Student: What is the target, and where does the binder sit?

Tutor: It is a heme-degrading domain-containing protein from an unclassified Microbacterium, possibly just one domain of it. The site spans helices, strands and loops.

Student: Here is the target: MGADSGVEKTLAEVIAQEEELRFDAFGYEDAYVAGTRMIELARSRDQAVAVSIVFGAQRVFHAARAGTRVENDLWLERKIRTVGSYAQSTYRVGLSFRLRGADFRSTNWHEPNDFAPFGGGFPIRVGELLVGVAAASGLAEADDHALVVEGLRALRER

And the starting 66-residue minibinder, where every swap is made: MDVEERNKGGDKRPMIANLRWFVRLNKKYPQVRPTLRRQLKAAKKRYGDDPAFRDVIREIEEALAQ

Structure prediction before any mutation:
Amino acid sequence: MGADSGVEKTLAEVIAQEEELRFDAFGYEDAYVAGTRMIELARSRDQAVAVSIVFGAQRVFHAARAGTRVENDLWLERKIRTVGSYAQSTYRVGLSFRLRGADFRSTNWHEPNDFAPFGGGFPIRVGELLVGVAAASGLAEADDHALVVEGLRALRER
Amino acid sequence: MDVEERNKGGDKRPMIANLRWFVRLNKKYPQVRPTLRRQLKAAKKRYGDDPAFRDVIREIEEALAQ
Repeated sequence: MGADSGVEKTLAEVIAQEEELRFDAFGYEDAYVAGTRMIELARSRDQAVAVSIVFGAQRVFHAARAGTRVENDLWLERKIRTVGSYAQSTYRVGLSFRLRGADFRSTNWHEPNDFAPFGGGFPIRVGELLVGVAAASGLAEADDHALVVEGLRALRER
Repeated sequence: MDVEERNKGGDKRPMIANLRWFVRLNKKYPQVRPTLRRQLKAAKKRYGDDPAFRDVIREIEEALAQ
């Protein structure tokens, strides 16, 4: 095995965040609150990031800050699709492959460019059911991931 | 029921929409199949007797039978 202890620690933290951020209900107003929080945090940090929240095929929140480009939207779609494929955050997916020493592109050889096993996509779950995805694109993967987690946490602080 | 009350906790439409999205992903990406099975199990356990979920549950079962 070629994994380091930093990957293991980060993976454990990400799994814990997924368990923390399970909801009893999650609707359109929650998406607006969480998405707005993500963009407000990004603005206060002068971050060039784009954020989306989707319920299946319906986009229920989107905002892009100055300095982002159309490529950020393409990466958002890849992250959303990756969450849909694994029902896990994209950071968890990527770290899990690294820890196992497995190659994501070899395992996902059918259309590997449609996916993004990098931090910034996060499952929105009601109980055990995936109901949506929140995603960010434009920062380092750990920062994209953290931004989404922080926005979703605003809902738990109510 | 006003919009605020519906949005707070009674709206099952996001769950149904996401389940249908999984069916579409499963048609294109074989790697989605195990996740679709888990989502079906969860949906049947929690909403198996709910008429609102009957059609989407059938759609998933048909997709997995192929």

Tutor: All structures and binding effects here are computed, not measured.

Student: How do serine in place of Thr35 and leucine in place of Ala43 affect the favourability of binding?

Tutor: It is predicted to fall sharply. Thr35 packs against target Ser85 and hydrogen-bonds to its backbone; serine, a methyl group smaller, only grazes it. Leu43's new contact with target Leu129 apparently cannot compensate.

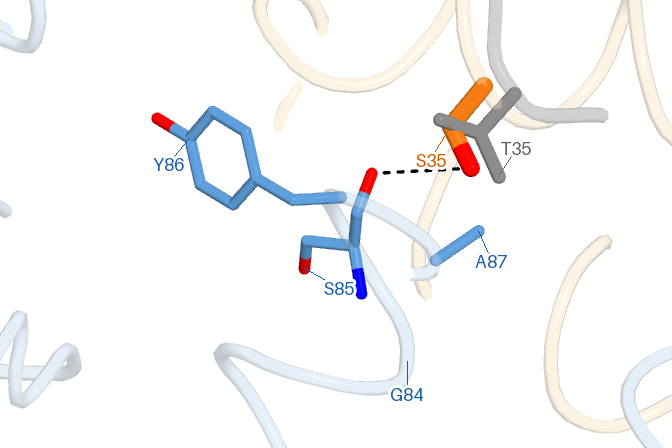
Serine in place of Thr35 near target Ser85 and Tyr86, with the old side chain gray, the new orange and target residues blue. The close-ups each come from a single predicted structure, whose polar contacts are dashed; some don't hold up in repeat predictions, and the text doesn't count them.

Student: Do tyrosine in place of Phe22 and threonine in place of Tyr29 help or hinder?

Tutor: They are a serious predicted liability. Tyr22 keeps its packing and adds a hydrogen bond to target Gly84's backbone. But Tyr29 lies against target Arg81, Glu111, Asp114 and Phe115, hydrogen-bonding to Arg81 and Asp114, and threonine trades all that for target Trp109.

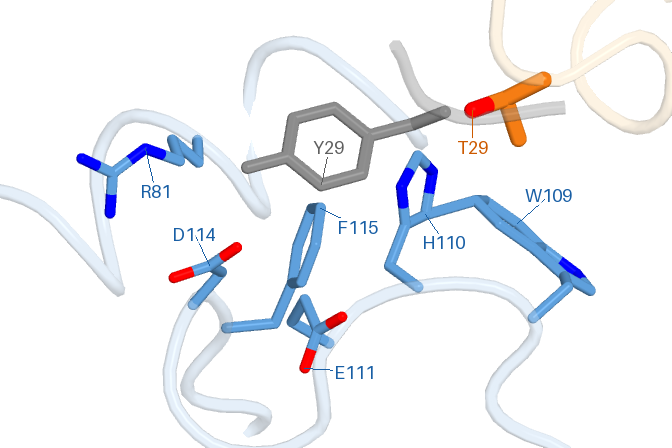
Threonine in place of Tyr29, with target Arg81, Trp109 and Asp114.

Student: Isoleucine in place of Pro14 and proline in place of Phe22: tighter, looser or the same?

Tutor: Looser, by prediction. Ile14 adds target Tyr28 to its Phe55 contact, but Pro22 gives up the ring's packing on target Gly84 and Leu130. Proline may also distort the first helix.

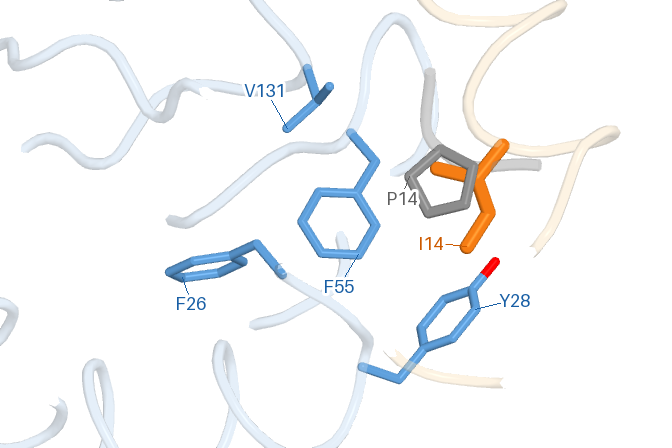
Isoleucine in place of Pro14, with target Tyr28 and Phe55.

Student: What is the impact of phenylalanine in place of both Asn18 and Gln39?

Tutor: Most likely strongly negative, with no reliable binding arrangement predicted. The original amides hydrogen-bond to target backbone, Asn18 at Gly56 and Leu130, Gln39 at Glu128 and Leu130. Phenylalanine cannot, and may be too bulky.

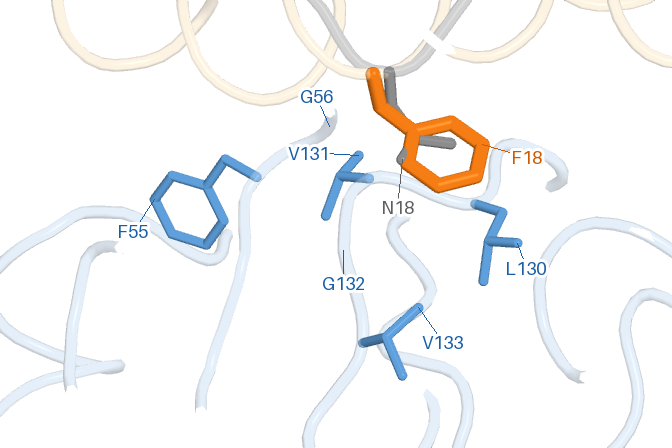
Phenylalanine in place of Asn18, with target Gly56, Leu130 and Val131.

Student: Any penalty from phenylalanine in place of Trp21 and methionine in place of Leu25?

Tutor: Yes, a large predicted one. Trp21 spans target Gly56, Ile80, Gly84 and Val133; the smaller ring reaches only Gly56 and Ala57. Met25 shifts from target Gly84 to Arg81. Glycines leave room that tryptophan probably fills better.

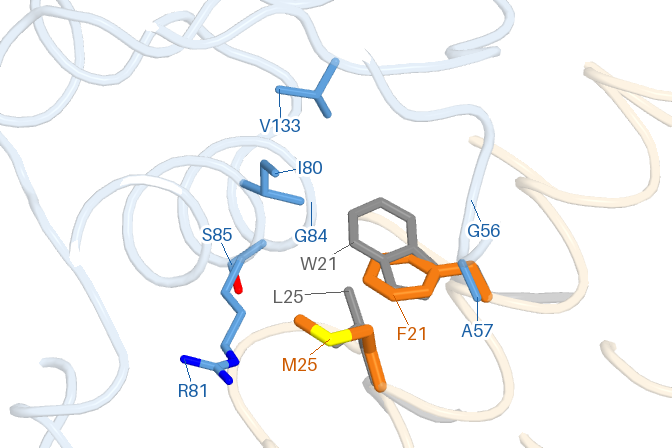
Phenylalanine in place of Trp21 and methionine in place of Leu25, with target Gly56, Ile80 and Gly84.

Student: Phenylalanine in place of Lys28 and glutamate in place of Ala43: better, worse or a tie?

Tutor: Far worse in the prediction, with no dependable placement. Originally, Lys28's backbone hydrogen-bonds to target His110 and Ala43 brushes target Leu129. Charge beside that leucine could be unwelcome, but the cause is unclear.

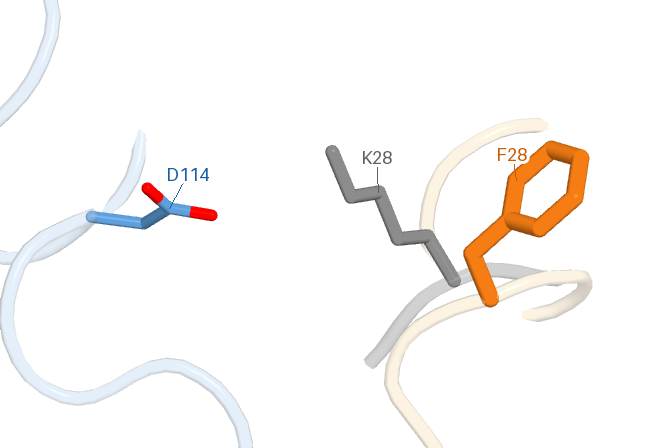
Phenylalanine in place of Lys28 near target Asp114, with the variant overlaid on the earlier pose.

Student: How does favourability respond to aspartate in place of Asn18 and phenylalanine in place of Tyr29?

Tutor: It drops steeply in the model, and the binder docks differently. Asp18 forms a salt bridge with target Arg100, while Phe29 meets target Glu8, Lys9 and Ala12. Both swaps remove hydrogen-bond donors, perhaps undermining the original fit.

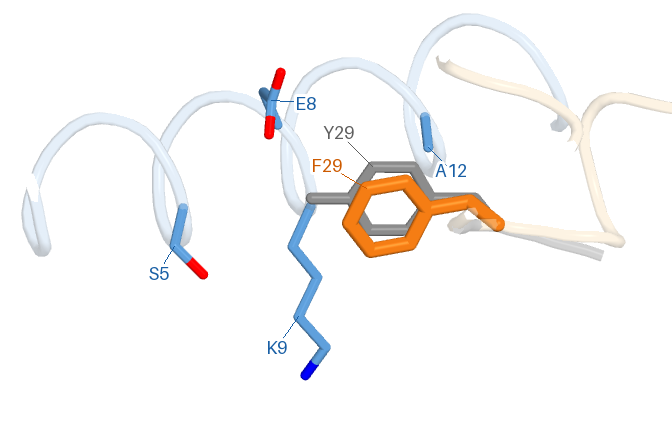
Phenylalanine in place of Tyr29 near target Glu8, Lys9 and Ala12, with the old binder overlaid on the new pose.

Student: Are histidine in place of Tyr29 and methionine in place of Gln31 an asset or a liability?

Tutor: A predicted liability. His29 keeps target Glu111 and Phe115 but loses both hydrogen bonds, plausibly for lack of reach. Met31, in the second helix, loses glutamine's contact with target Phe115.

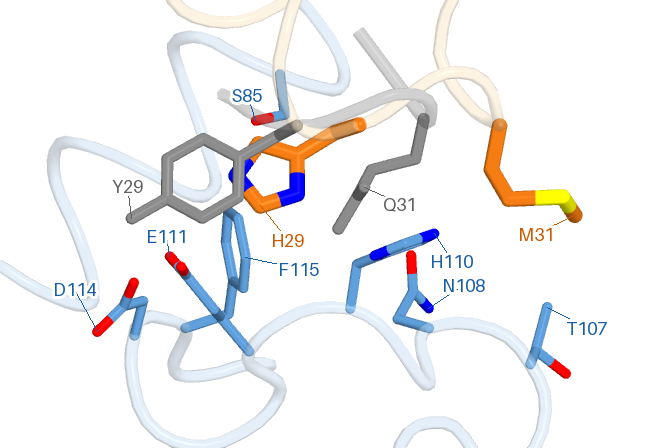
Histidine in place of Tyr29 and methionine in place of Gln31, with target Glu111, Asp114 and Phe115.

Student: Your verdict on tyrosine in place of Lys28 and arginine in place of Gln31?

Tutor: Looser binding is expected. The backbone bond to target His110 disappears, and Arg31 leaves target Phe115 for Asn108 and Trp109. Binder Tyr29 also loses its bond to target Arg81.

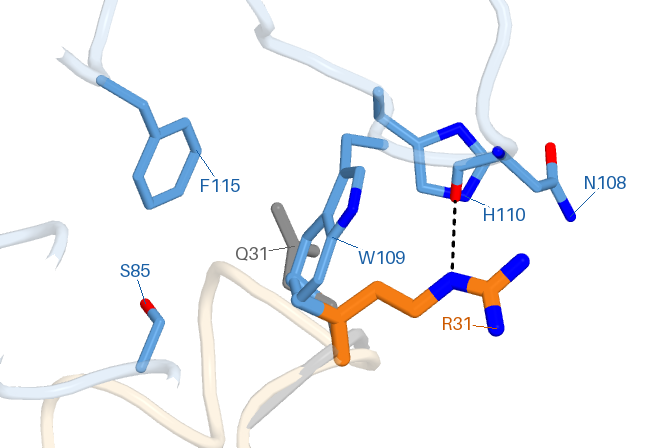
Arginine in place of Gln31, with target Asn108, Trp109 and Phe115.

Student: How would you describe methionine in place of Leu25 with glutamate in place of Tyr29?

Tutor: Very negative, the model suggests. Both new side chains merely skim the target, losing the originals' packing. Glutamate may also be repelled by target Glu111 and Asp114.

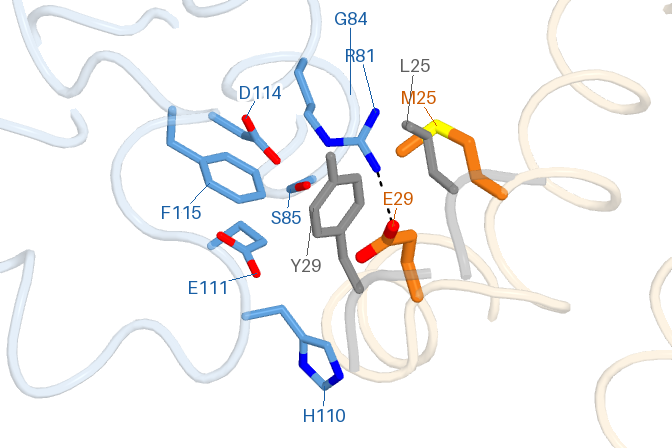
Glutamate in place of Tyr29 and methionine in place of Leu25, with target Arg81, Glu111 and Asp114.

Student: Is there a cost to glutamine in place of Ala17 and alanine in place of Asn18?

Tutor: None; a gain is predicted, and this candidate becomes the baseline. Where Ala17 hardly reached, Gln17 hydrogen-bonds to target Gln58 and Phe55's backbone. Ala18 keeps only target Val131, and binder Tyr29 loses its bond to target Arg81. Those lost bonds seem dispensable here, though neither swap can be credited alone.

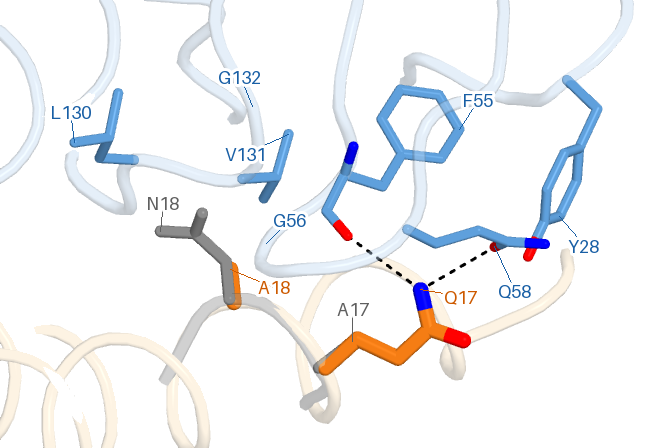
Glutamine in place of Ala17 and alanine in place of Asn18, with target Phe55, Gln58 and Val131.

Student: How would you tag threonine in place of Arg24 with methionine in place of Gln31?

Tutor: A predicted tie, so the baseline stays. Arg24 had little contact to lose. Met31 keeps target Phe115 and exchanges a hydrogen bond to His110's backbone for packing on Ser85, possibly an even trade.

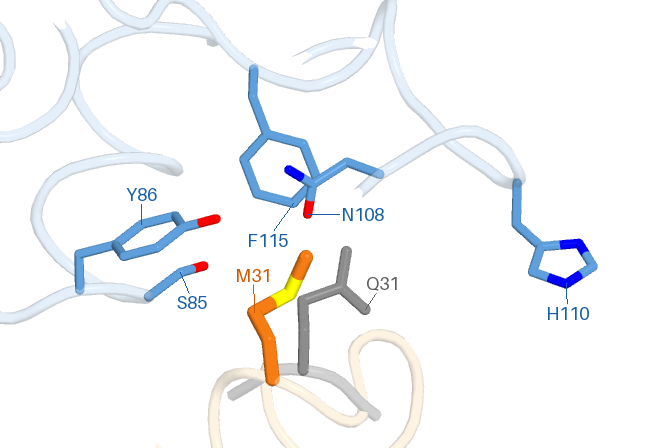
Methionine in place of Gln31, with target Ser85, His110 and Phe115.

Student: What happens to favourability with asparagine in place of both Glu4 and Gln39?

Tutor: The computed favourability goes down. Position 4 makes no lasting contact either way, and Asn39 still bonds to target Leu130's backbone. Binder Met15, Gln31 and Thr35 lose contacts, but others appear, leaving no clear explanation.

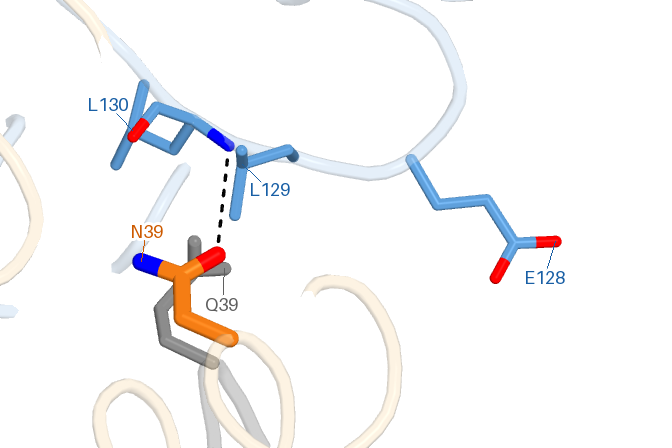
Asparagine in place of Gln39, with target Leu129 and Leu130.

Student: Do phenylalanine in place of Arg24 and asparagine in place of Lys28 improve binding or harm it?

Tutor: They are predicted to harm it. Phe24 finds no steady partner, and Asn28 keeps the backbone bond to target His110. The contacts don't account for the decline.

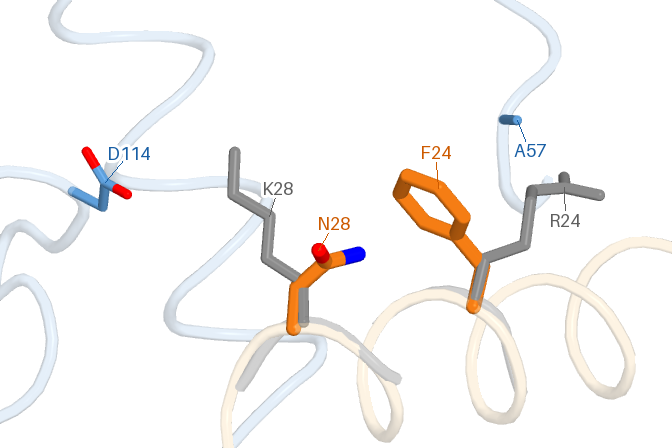
Phenylalanine in place of Arg24 and asparagine in place of Lys28, with target Ala57 and Asp114.

Student: Tighter, looser or unchanged with isoleucine in place of Pro14 and phenylalanine in place of Gln31?

Tutor: Tighter, by prediction, making this the baseline. Ile14 extends from target Phe55 to Gly27, Tyr28 and Val131. Phe31 forfeits a hydrogen bond but packs against target Ser85, Tyr86, His110 and Phe115. Both plausibly bury more nonpolar surface, which suggests Pro22 caused the trouble when Ile14 appeared earlier.

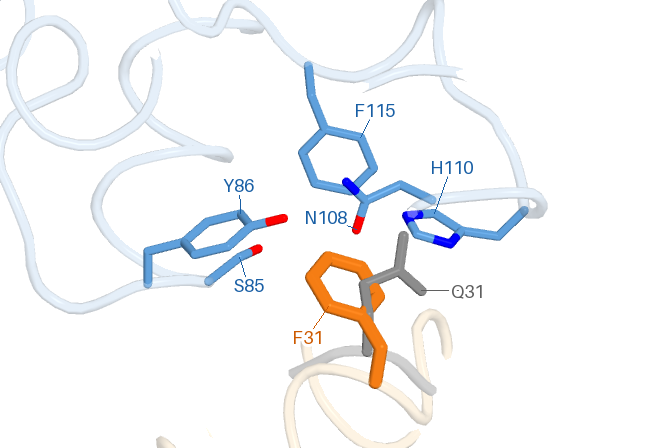
Phenylalanine in place of Gln31, with target Ser85, Tyr86, His110 and Phe115.

Student: What impact do tyrosine in place of Gln17 and serine in place of Tyr29 have?

Tutor: A strongly negative one is predicted. Tyr17 loses both of glutamine's hydrogen bonds, and little Ser29 abandons the patch around target Asp114. Binder Phe31 also loses target Ser85 and Phe115.

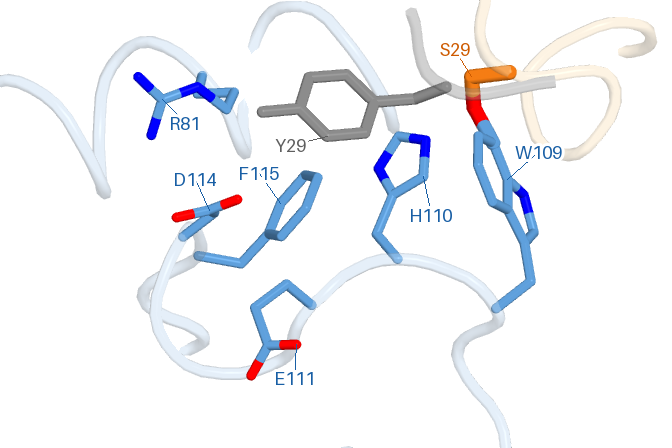
Serine in place of Tyr29, with target Arg81, Asp114 and Phe115.

Student: Which candidate is best overall?

Tutor: The one carrying Ile14, Gln17, Ala18 and Phe31, predicted to bind better than the start, with a confidently modelled interface: MDVEERNKGGDKRIMIQALRWFVRLNKKYPFVRPTLRRQLKAAKKRYGDDPAFRDVIREIEEALAQ

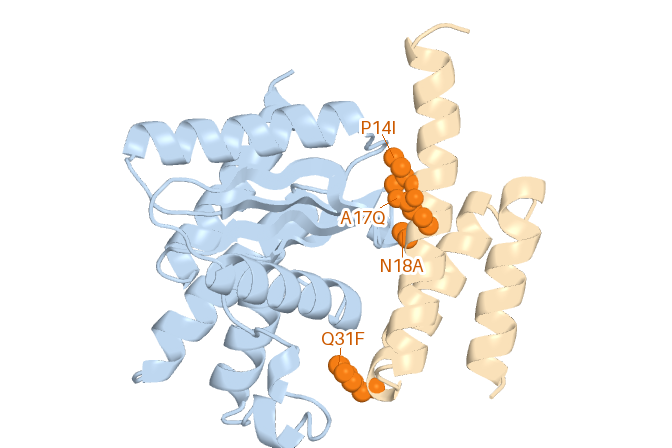
The final complex, with the target pale blue, the binder pale orange and changed side chains as orange spheres.

Student: So what does this target want?

Tutor: The predictions favor nonpolar bulk at binder position 14, against target Tyr28 and Phe55, and aromatic rings at 21 and 22, around target Gly84, and at 31, beside target Tyr86 and Phe115. They favor glutamine at 17 paired with alanine at 18, and Thr35 and Gln39 bonding to target backbone. Binder Tyr29 looks central, combining ring packing with a hydrogen bond to target Asp114: every candidate replacing it fares worse.

They argue against shrinking Trp21, proline at 22, bulk or negative charge at 18, and replacing Lys28. Since the swaps come in pairs, each single-position preference remains an inference.